A tyrosine on one helix of a bacterial class II aldolase sat against this nanobody's framework and all three binding loops (CDRs), with several acidic target residues nearby. The structures and the effects on binding are all a model's predictions, and none was measured.

Target: MSVGEVRQGGLKVWSPSVTPPIGVDLTEEQTLAVAFRHLAAIGFAENMAGHITWQPDGRAEMLVNPWGLWWQELTASDICTVDGTARVVRGRWDVTPAIHIHTELHRVRDDARVVIHNHPYYVSLIAALGKLPELVHQTGSLFLDDMCFVETYDGEVDSAPRARELAERIGTANLTILANHGVIATGGTVAEAVYRAASIDRVCKLAYQVMLTGREPTAMNRSDMYGMKASLIERAADVYWAGAARMTIKADPDVLT

Starting nanobody: QVQLQESGGGLVQAGGSLRLSCVASGRTFSQYAIVWFRQAPGKERKFVAAIHREETYYAESVKGRFTISRDNAKNTVHLQMNSLKPEDTAVYYCHSFQGGRKGGYWGKGTQVTVSS

In silico complex, binder last:
Amino acid sequence: MSVGEVRQGGLKVWSPSVTPPIGVDLTEEQTLAVAFRHLAAIGFAENMAGHITWQPDGRAEMLVNPWGLWWQELTASDICTVDGTARVVRGRWDVTPAIHIHTELHRVRDDARVVIHNHPYYVSLIAALGKLPELVHQTGSLFLDDMCFVETYDGEVDSAPRARELAERIGTANLTILANHGVIATGGTVAEAVYRAASIDRVCKLAYQVMLTGREPTAMNRSDMYGMKASLIERAADVYWAGAARMTIKADPDVLT
Amino acid sequence: QVQLQESGGGLVQAGGSLRLSCVASGRTFSQYAIVWFRQAPGKERKFVAAIHREETYYAESVKGRFTISRDNAKNTVHLQMNSLKPEDTAVYYCHSFQGGRKGGYWGKGTQVTVSS
Repeated sequence: MSVGEVRQGGLKVWSPSVTPPIGVDLTEEQTLAVAFRHLAAIGFAENMAGHITWQPDGRAEMLVNPWGLWWQELTASDICTVDGTARVVRGRWDVTPAIHIHTELHRVRDDARVVIHNHPYYVSLIAALGKLPELVHQTGSLFLDDMCFVETYDGEVDSAPRARELAERIGTANLTILANHGVIATGGTVAEAVYRAASIDRVCKLAYQVMLTGREPTAMNRSDMYGMKASLIERAADVYWAGAARMTIKADPDVLT
Repeated sequence: QVQLQESGGGLVQAGGSLRLSCVASGRTFSQYAIVWFRQAPGKERKFVAAIHREETYYAESVKGRFTISRDNAKNTVHLQMNSLKPEDTAVYYCHSFQGGRKGGYWGKGTQVTVSS
């Protein structure tokens, strides 16, 4: 890592010589199980609802959580592998066919290798207000030019044609809020998708709390937001993921089984 | 894999003009935000201009002098730089916030040098 690498938004850019690692090499199943546990611990915990799918680049199959298990209890051995039609090809559990939007996003977007859907509380509040959150904090820069709101989503997408329509509405957005429902977050890696998912609920909490004051927030400078977005994606997502993984495994190593 | 390649840099006298190009390979180029940054020696990278779909945005220091445009048929974004000043001297980077990669995708940069 080069000394003196410059990042926008700071007086002086410092770069570490070493970044603290996870400390273990995770399999794909272990990685996804850790992601489920971490997200559940920070509010992605609405009983058995929601999915994460991961279709690694160049692969026809994807990893997914099974029907009926809560995110809080998932372990690596619970993760299933399905084909492009959501048919289970490996794993001890069934997978709901109602993951068409996941399958479709993986099919049409090579940059959507991980797709996260859940109903975290503050995103759900903003979704019920029928809008995208106002970006009132520097962390919100992550979502600049990267959000989509879907007003007429009527629950589960239960067919490929409906999933195609939704994917077209989403376009290139990595963060979609579905009215009266929840969120879809995407990323090219588990780290990036998890970082987006975790960050949006906090962003929605901040926006909601500002709305409660009835006061106008201070406007953010768009020039600084572009620089901050680049910095957050480039540097923060992997560091966030490594920390989230270390803490998850420390709290319950059973996640790796 | 997305690759971004800048061209059009060079040496120019103050008051002159340059046209930078950023050519992208792969992907649905027209829907992603494409951003120009610049970095002077020893300084932080700074935002210059962005285009997202039909909307354009500019840093205050370049408004009225620089124009960003997009040619979707050629997967190219241009930065027309007029009325150049010595303060515009920097390496100019093209950046795409396409998902899946650390920091999105960066070009390798093109040097612009504006002499007194």

Numbering runs sequentially along each chain, without an antibody scheme. Mutations were always in the binder, made on the template, meaning the best design so far. At the start, binder Val35, Phe37, Phe47, Ala50, Tyr57 and Phe97 surrounded that tyrosine, the target's Tyr226.

## Variant 1: His52Asn, Gln98Arg, Lys102Arg

CDR2's His52 lay against target Asp145. In CDR3, Gln98 had no steady partner, and Lys102 grazed target Glu192, Ile233 and Glu234. The triple mutant was predicted to bind much as the template did. Asn52 hydrogen-bonded to target Asp145 and Arg102 formed a salt bridge with Asp238, while Arg98 only brushed Thr172. The pose shifted and CDR1 lost contacts, perhaps cancelling those gains.

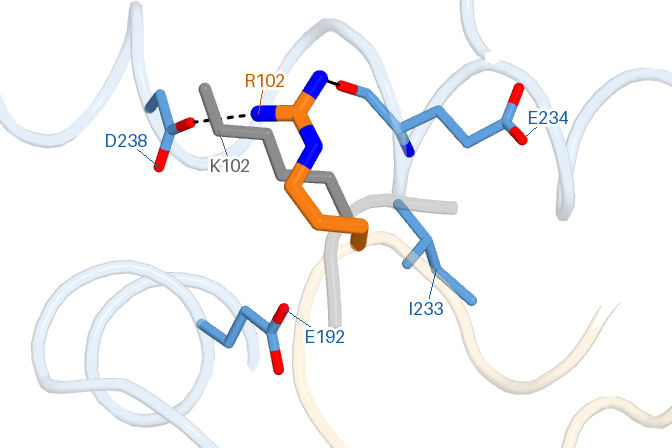
Lys102Arg, with the old side chain gray, the new one orange, and target Glu192, Ile233, Glu234 and Asp238 blue. Throughout, dashed lines are the polar contacts of just the one model drawn; only those that persist from model to model count as bonds in the text.

## Variant 2: Tyr32Ile, His52Ser, Lys102Arg

CDR1's Tyr32 hydrogen-bonded to target Asp111 and rested on Thr172; the other two positions were as above. With these mutations, the modelled association seemed to hold. Ile32 kept Thr172 but had no hydroxyl for Asp111, a loss possibly offset by Ser52 bonding to target Asp145 and Arg102 pairing with Asp238.

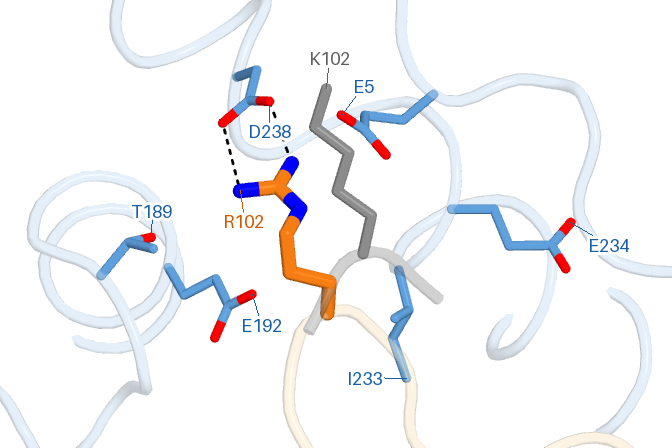
Lys102Arg with target Glu192, Glu234 and Asp238.

## Variant 3: Gln31Met

CDR1's Gln31 touched target Thr172 and bonded to it through its own backbone. With Gln31Met in place, predicted engagement matched the template's. Methionine kept the packing without the bond, and binder Arg27 lost its salt bridge to target Asp110, suggesting that neither link was essential.

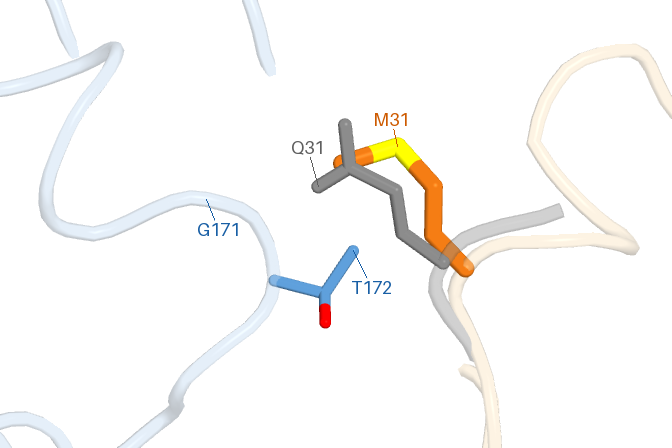
Gln31Met with target Gly171 and Thr172.

## Variant 4: Phe97Thr, Lys102Arg, Gly103Asn

In CDR3, Phe97 lay across target Tyr226, Lys229, Ala230 and Ile233, while Lys102 and Gly103 skimmed Ile233 and Glu234. This mutant was expected to bind less avidly than the template. The model could not place it reliably. Losing the large hydrophobic ring was a plausible cause, though not an isolated one.

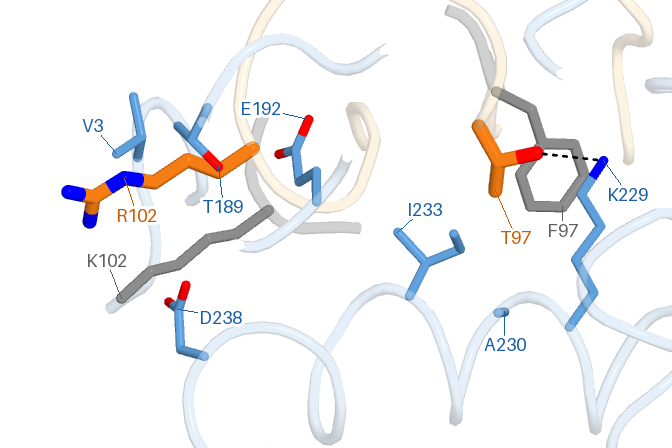
Phe97Thr and Lys102Arg with target Lys229, Ala230, Ile233 and Asp238.

## Variant 5: Gln31Phe, His52Asn, Lys102Arg

Gln31 touched target Thr172, His52 met Asp145, and Lys102 hovered near Glu192. The computed association seemed unchanged. Asn52 and Arg102 again found target Asp145 and Asp238, but Phe31 had no stable partner and binder Tyr32 let go, apparently another even trade.

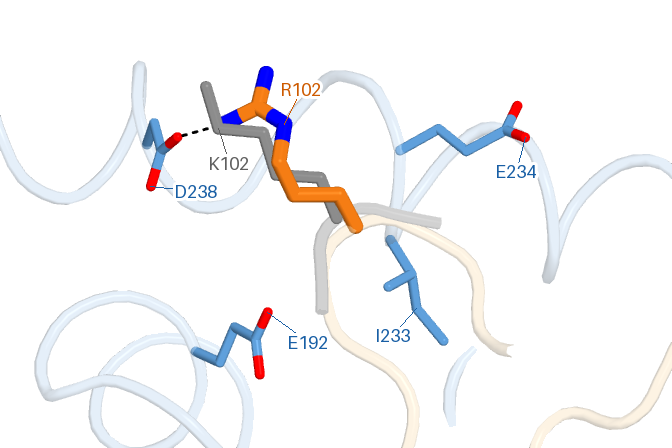
Lys102Arg with target Glu192, Ile233, Glu234 and Asp238.

## Variant 6: Gly99Tyr, Lys102Arg, Gly103Lys

These CDR3 positions had only glancing contacts, Gly99 with target Asp111 and Glu192, the others around Ile233 and Glu234. With the mutations in place, the target was predicted to be engaged about equally well. Arg102 reached target Asp238, but Tyr99 and Lys103 found nothing lasting, so their bulk probably added little.

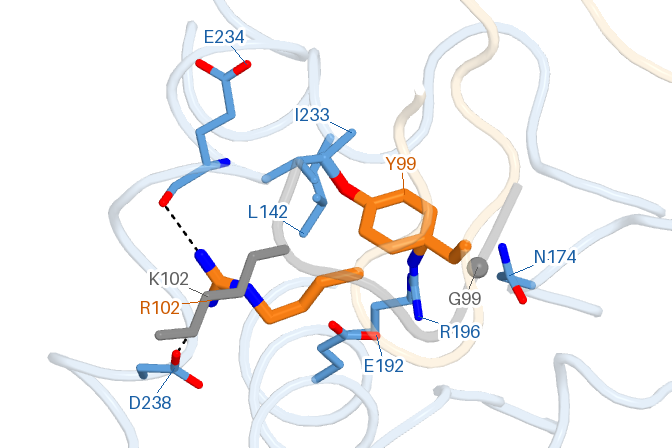
Lys102Arg and Gly99Tyr with target Asn174, Glu192 and Asp238.

## Variant 7: Arg27His, Val35Asn, His52Arg

In CDR1, Arg27 paired with target Asp110 and Val35 sat against Tyr226; His52 touched Asp145. The mutant was predicted to bind far less avidly. No dependable pose emerged. A polar amide beside the tyrosine ring or crowding by Arg52 might have been responsible.

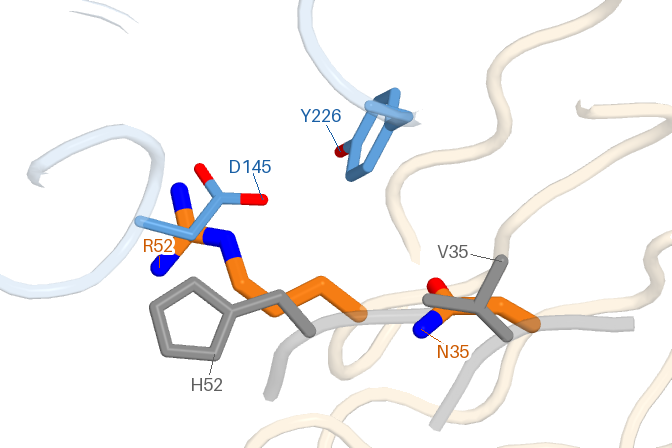
His52Arg and Val35Asn with target Asp145 and Tyr226.

## Variant 8: Gly100Asn

The backbone of CDR3's Gly100 bonded to target Glu192. With Gly100Asn, the predicted association seemed to stay level. In a shifted pose, Asn100 leaned on target Asp111 instead, so glycine appeared dispensable here.

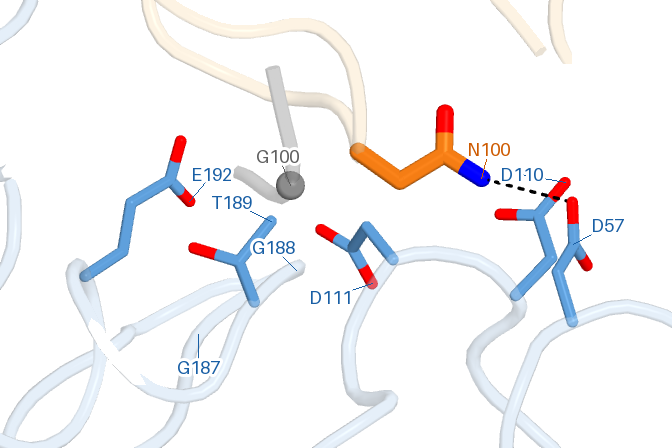
Gly100Asn with target Asp110, Asp111 and Glu192.

## Variant 9: Arg27Tyr, Ala33Lys, Gly99His

Arg27 paired with target Asp110, CDR1's Ala33 grazed Asp145, and Gly99 brushed Asp111 and Glu192. With all three replaced, modelled engagement was worse than the template's. The pose moved, Tyr27 lost contact, and His99 touched target Asp111. Lys33 gained a salt bridge to target Asp146 but approached Lys229, where repulsion may have outweighed that gain.

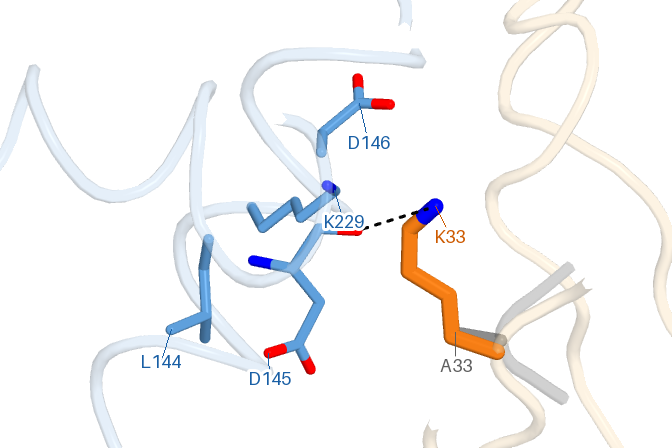
Ala33Lys with target Asp145, Asp146 and Lys229.

## Variant 10: Gly103Glu

Gly103 lay just within reach of target Ile233 and Glu234. The Gly103Glu mutant was expected to bind like the template. The pose shifted and the glutamate made no persistent contact, presumably why its charge mattered little.

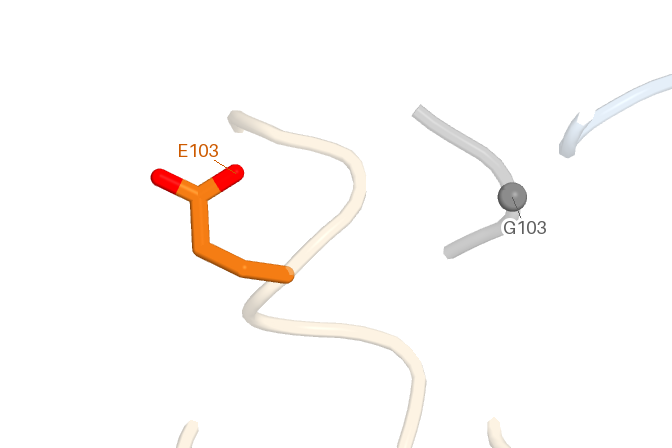
Gly103Glu, with the old binder laid onto the new pose and no target residue near enough to draw.

## Variant 11: Arg27Phe, Ala50Ser, Tyr57Leu

Arg27 paired with target Asp110. In CDR2, Ala50 touched target Tyr226, and Tyr57 lay against Arg222 and Tyr226. The computed association seemed to deteriorate. The pose was uncertain, but disturbing two of the tyrosine's neighbours was a reasonable suspect. Arg27's salt bridge had already vanished without evident cost in variants 1 and 3.

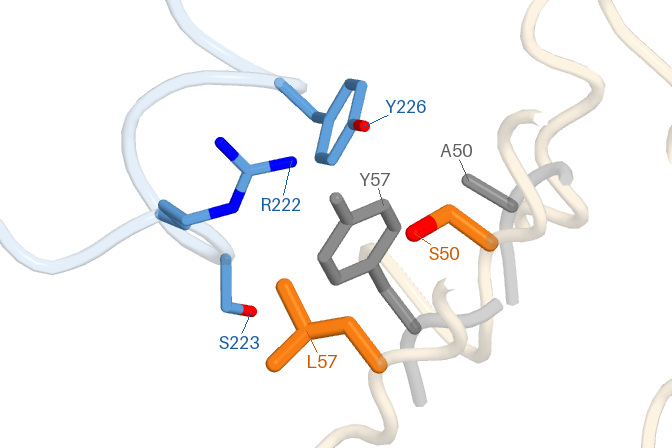
Tyr57Leu and Ala50Ser with target Arg222, Ser223 and Tyr226.

## Variant 12: His52Asn, Gly100Ser, Lys102Arg

His52 touched target Asp145, Gly100 bonded to Glu192, and Lys102 was loosely placed nearby. With these mutations in place, predicted engagement was better, and this became the template. Asn52 bonded to target Asp145 and Arg102 paired with Asp238, and the shifted pose let binder Gln98 bond to Thr172 and Asp145's backbone. Ser100 made little contact. Since the other two mutations had appeared in neutral variants, serine may have helped by reshaping CDR3, but it was never tested alone.

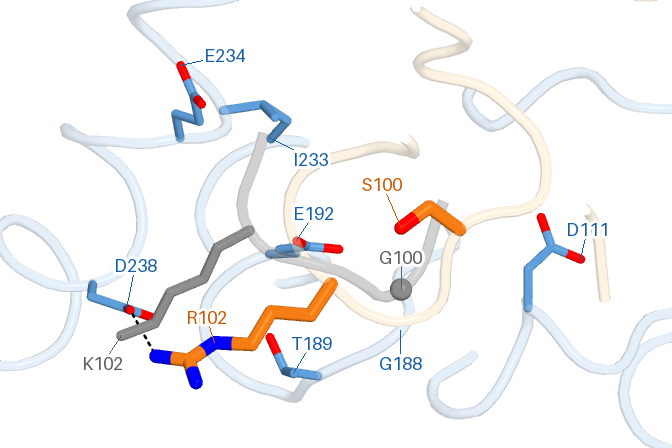
Lys102Arg and Gly100Ser with target Thr189, Glu192 and Asp238.

## Variant 13: Arg101Lys

CDR3's Arg101 now formed salt bridges with target Asp57 and Asp110. The Arg101Lys mutant was predicted to bind more avidly and was carried forward. Lys101 touched both but paired only with Asp57, and binder Phe97 regained target Ile233. These contacts did not clearly explain the gain.

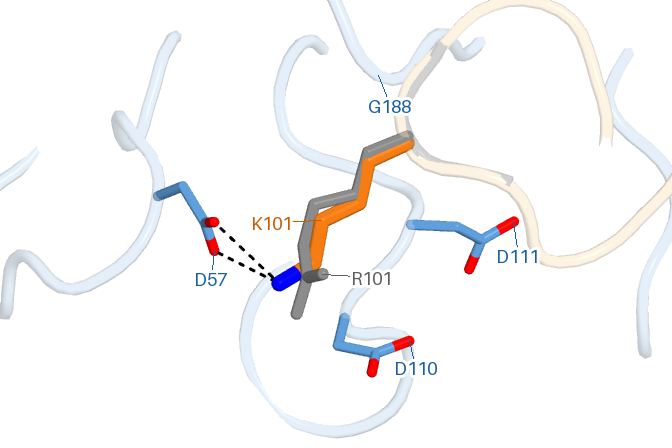
Arg101Lys with target Asp57, Asp110 and Asp111.

## Variant 14: Tyr32Arg, Ala33Pro, Gln98Arg

Tyr32 touched target Thr172, Ala33 touched Asp145, and Gln98 bonded to both. The modelled association seemed to improve, giving a new template. Arg32 and Pro33 kept their partners. Arg98 retained the hydrogen bonds, reached target Ala173 and added a salt bridge to Asp146. Its length and charge plausibly suited this pose, unlike that of variant 1, although the CDR1 mutations may have contributed.

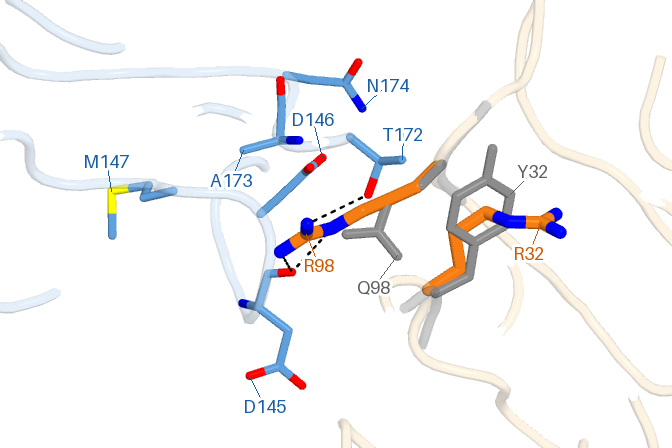
Gln98Arg and Tyr32Arg with target Asp145, Asp146, Thr172 and Ala173.

## Variant 15: Phe97Leu

By now Phe97 had left target Tyr226, touching Asp145, Asp146 and Lys229 and bonding through its backbone to Asn174. With Phe97Leu in place, the target was predicted to be engaged better, and the mutation was kept. Leu97 fitted against target Asp145, Tyr226 and Lys229, perhaps because a smaller hydrophobic group suited the space. The pose shifted, and binder Arg32 paired with target Asp111 despite nearby Arg109.

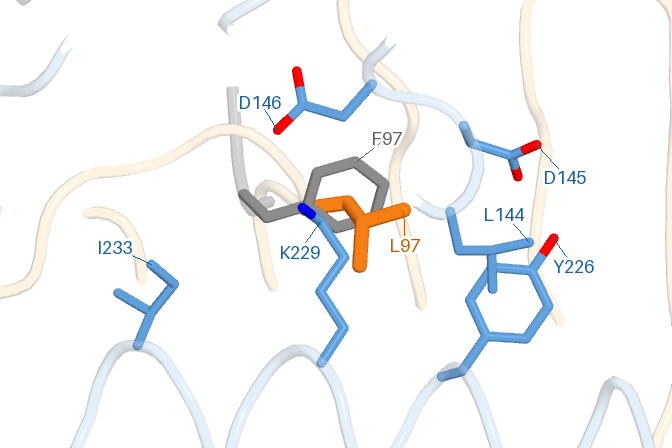
Phe97Leu with target Asp145, Tyr226 and Lys229.

## Variant 16: Leu97Ser

Leu97 nestled among target Asp145, Tyr226 and Lys229. The Leu97Ser mutant was expected to bind far less avidly than the template. Serine hydrogen-bonded to Lys229 but lost the other two, and binder Arg32 lost its salt bridge. A polar bond apparently could not replace hydrophobic packing, consistent with the threonine in variant 4.

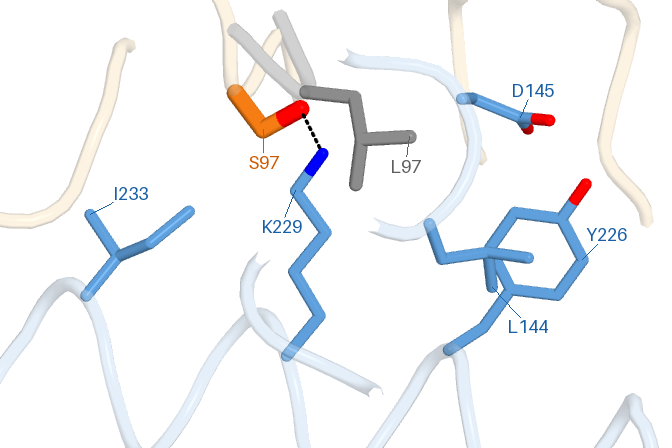
Leu97Ser with target Asp145, Tyr226 and Lys229.

## Variant 17: Tyr57Trp, Arg98Lys, Ser100Thr

Tyr57 lay against target Arg222 and Tyr226, Arg98 linked Asp145 and Asp146 with Thr172 through Asn174, and Ser100 now bonded to Glu192. The predicted association seemed to deteriorate sharply. Trp57 kept its partners, but Lys98 lost the salt bridge and the bonds to target Asp145 and Asn174, and Thr100 traded Glu192 for Gly188. Lysine offers fewer hydrogen-bond donors than arginine, a possible cause that the other mutations left unproven.

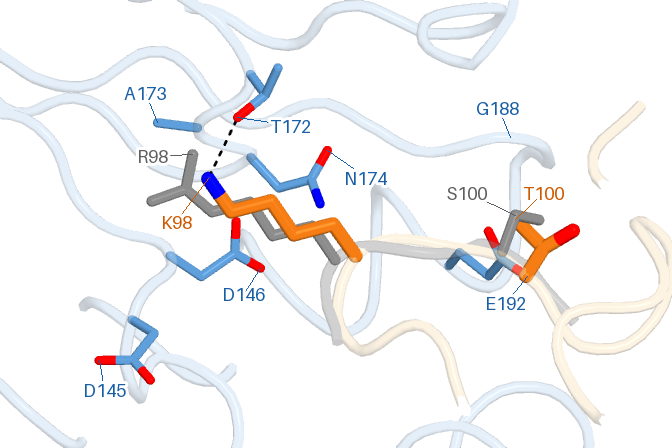
Arg98Lys and Ser100Thr with target Asp146, Thr172, Asn174 and Glu192.

## What the predictions favored

Variant 15 was the best overall, with a confidently modelled interface and far better predicted binding than the start. It carried Tyr32Arg, Ala33Pro, His52Asn, Phe97Leu, Gln98Arg, Gly100Ser, Arg101Lys and Lys102Arg.

Final nanobody: QVQLQESGGGLVQAGGSLRLSCVASGRTFSQRPIVWFRQAPGKERKFVAAINREETYYAESVKGRFTISRDNAKNTVHLQMNSLKPEDTAVYYCHSLRGSKRGGYWGKGTQVTVSS

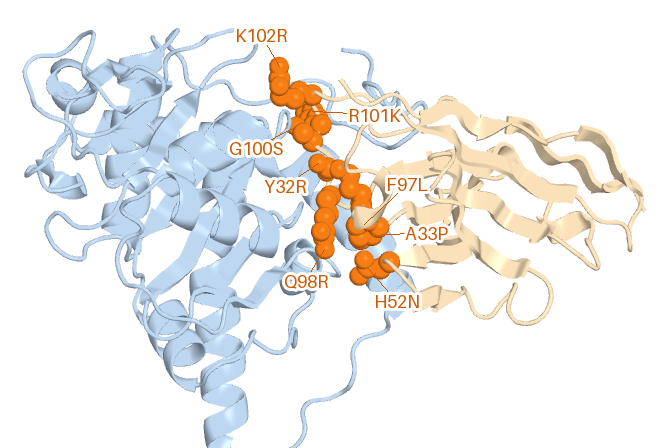
The final complex, with the target pale blue, the binder pale orange and mutated side chains as orange spheres.

The predictions favored nonpolar and aromatic cover for target Tyr226, supplied by binder Val35, Phe37, Phe47, Ala50, Tyr57 and Leu97. Position 97 had the clearest evidence, with leucine ahead of phenylalanine and far ahead of serine.

Around that core, they favored positive side chains facing the target's acids: binder Arg98 at Asp146, Arg32 at Asp111, Lys101 at Asp238 and Arg102 at Asp57. The last two had swapped partners along the way, so their exact pairing was less certain. Small polar residues completed the interface, binder Asn52 beside target Asp145 and Ser100 bonding to Glu192.

The main thing to avoid was a small polar residue at binder position 97. On weaker evidence from combined mutations, the predictions also argued against polar replacements at 35 and 50, lysine at 33 near target Lys229, and giving up the arginine at 98.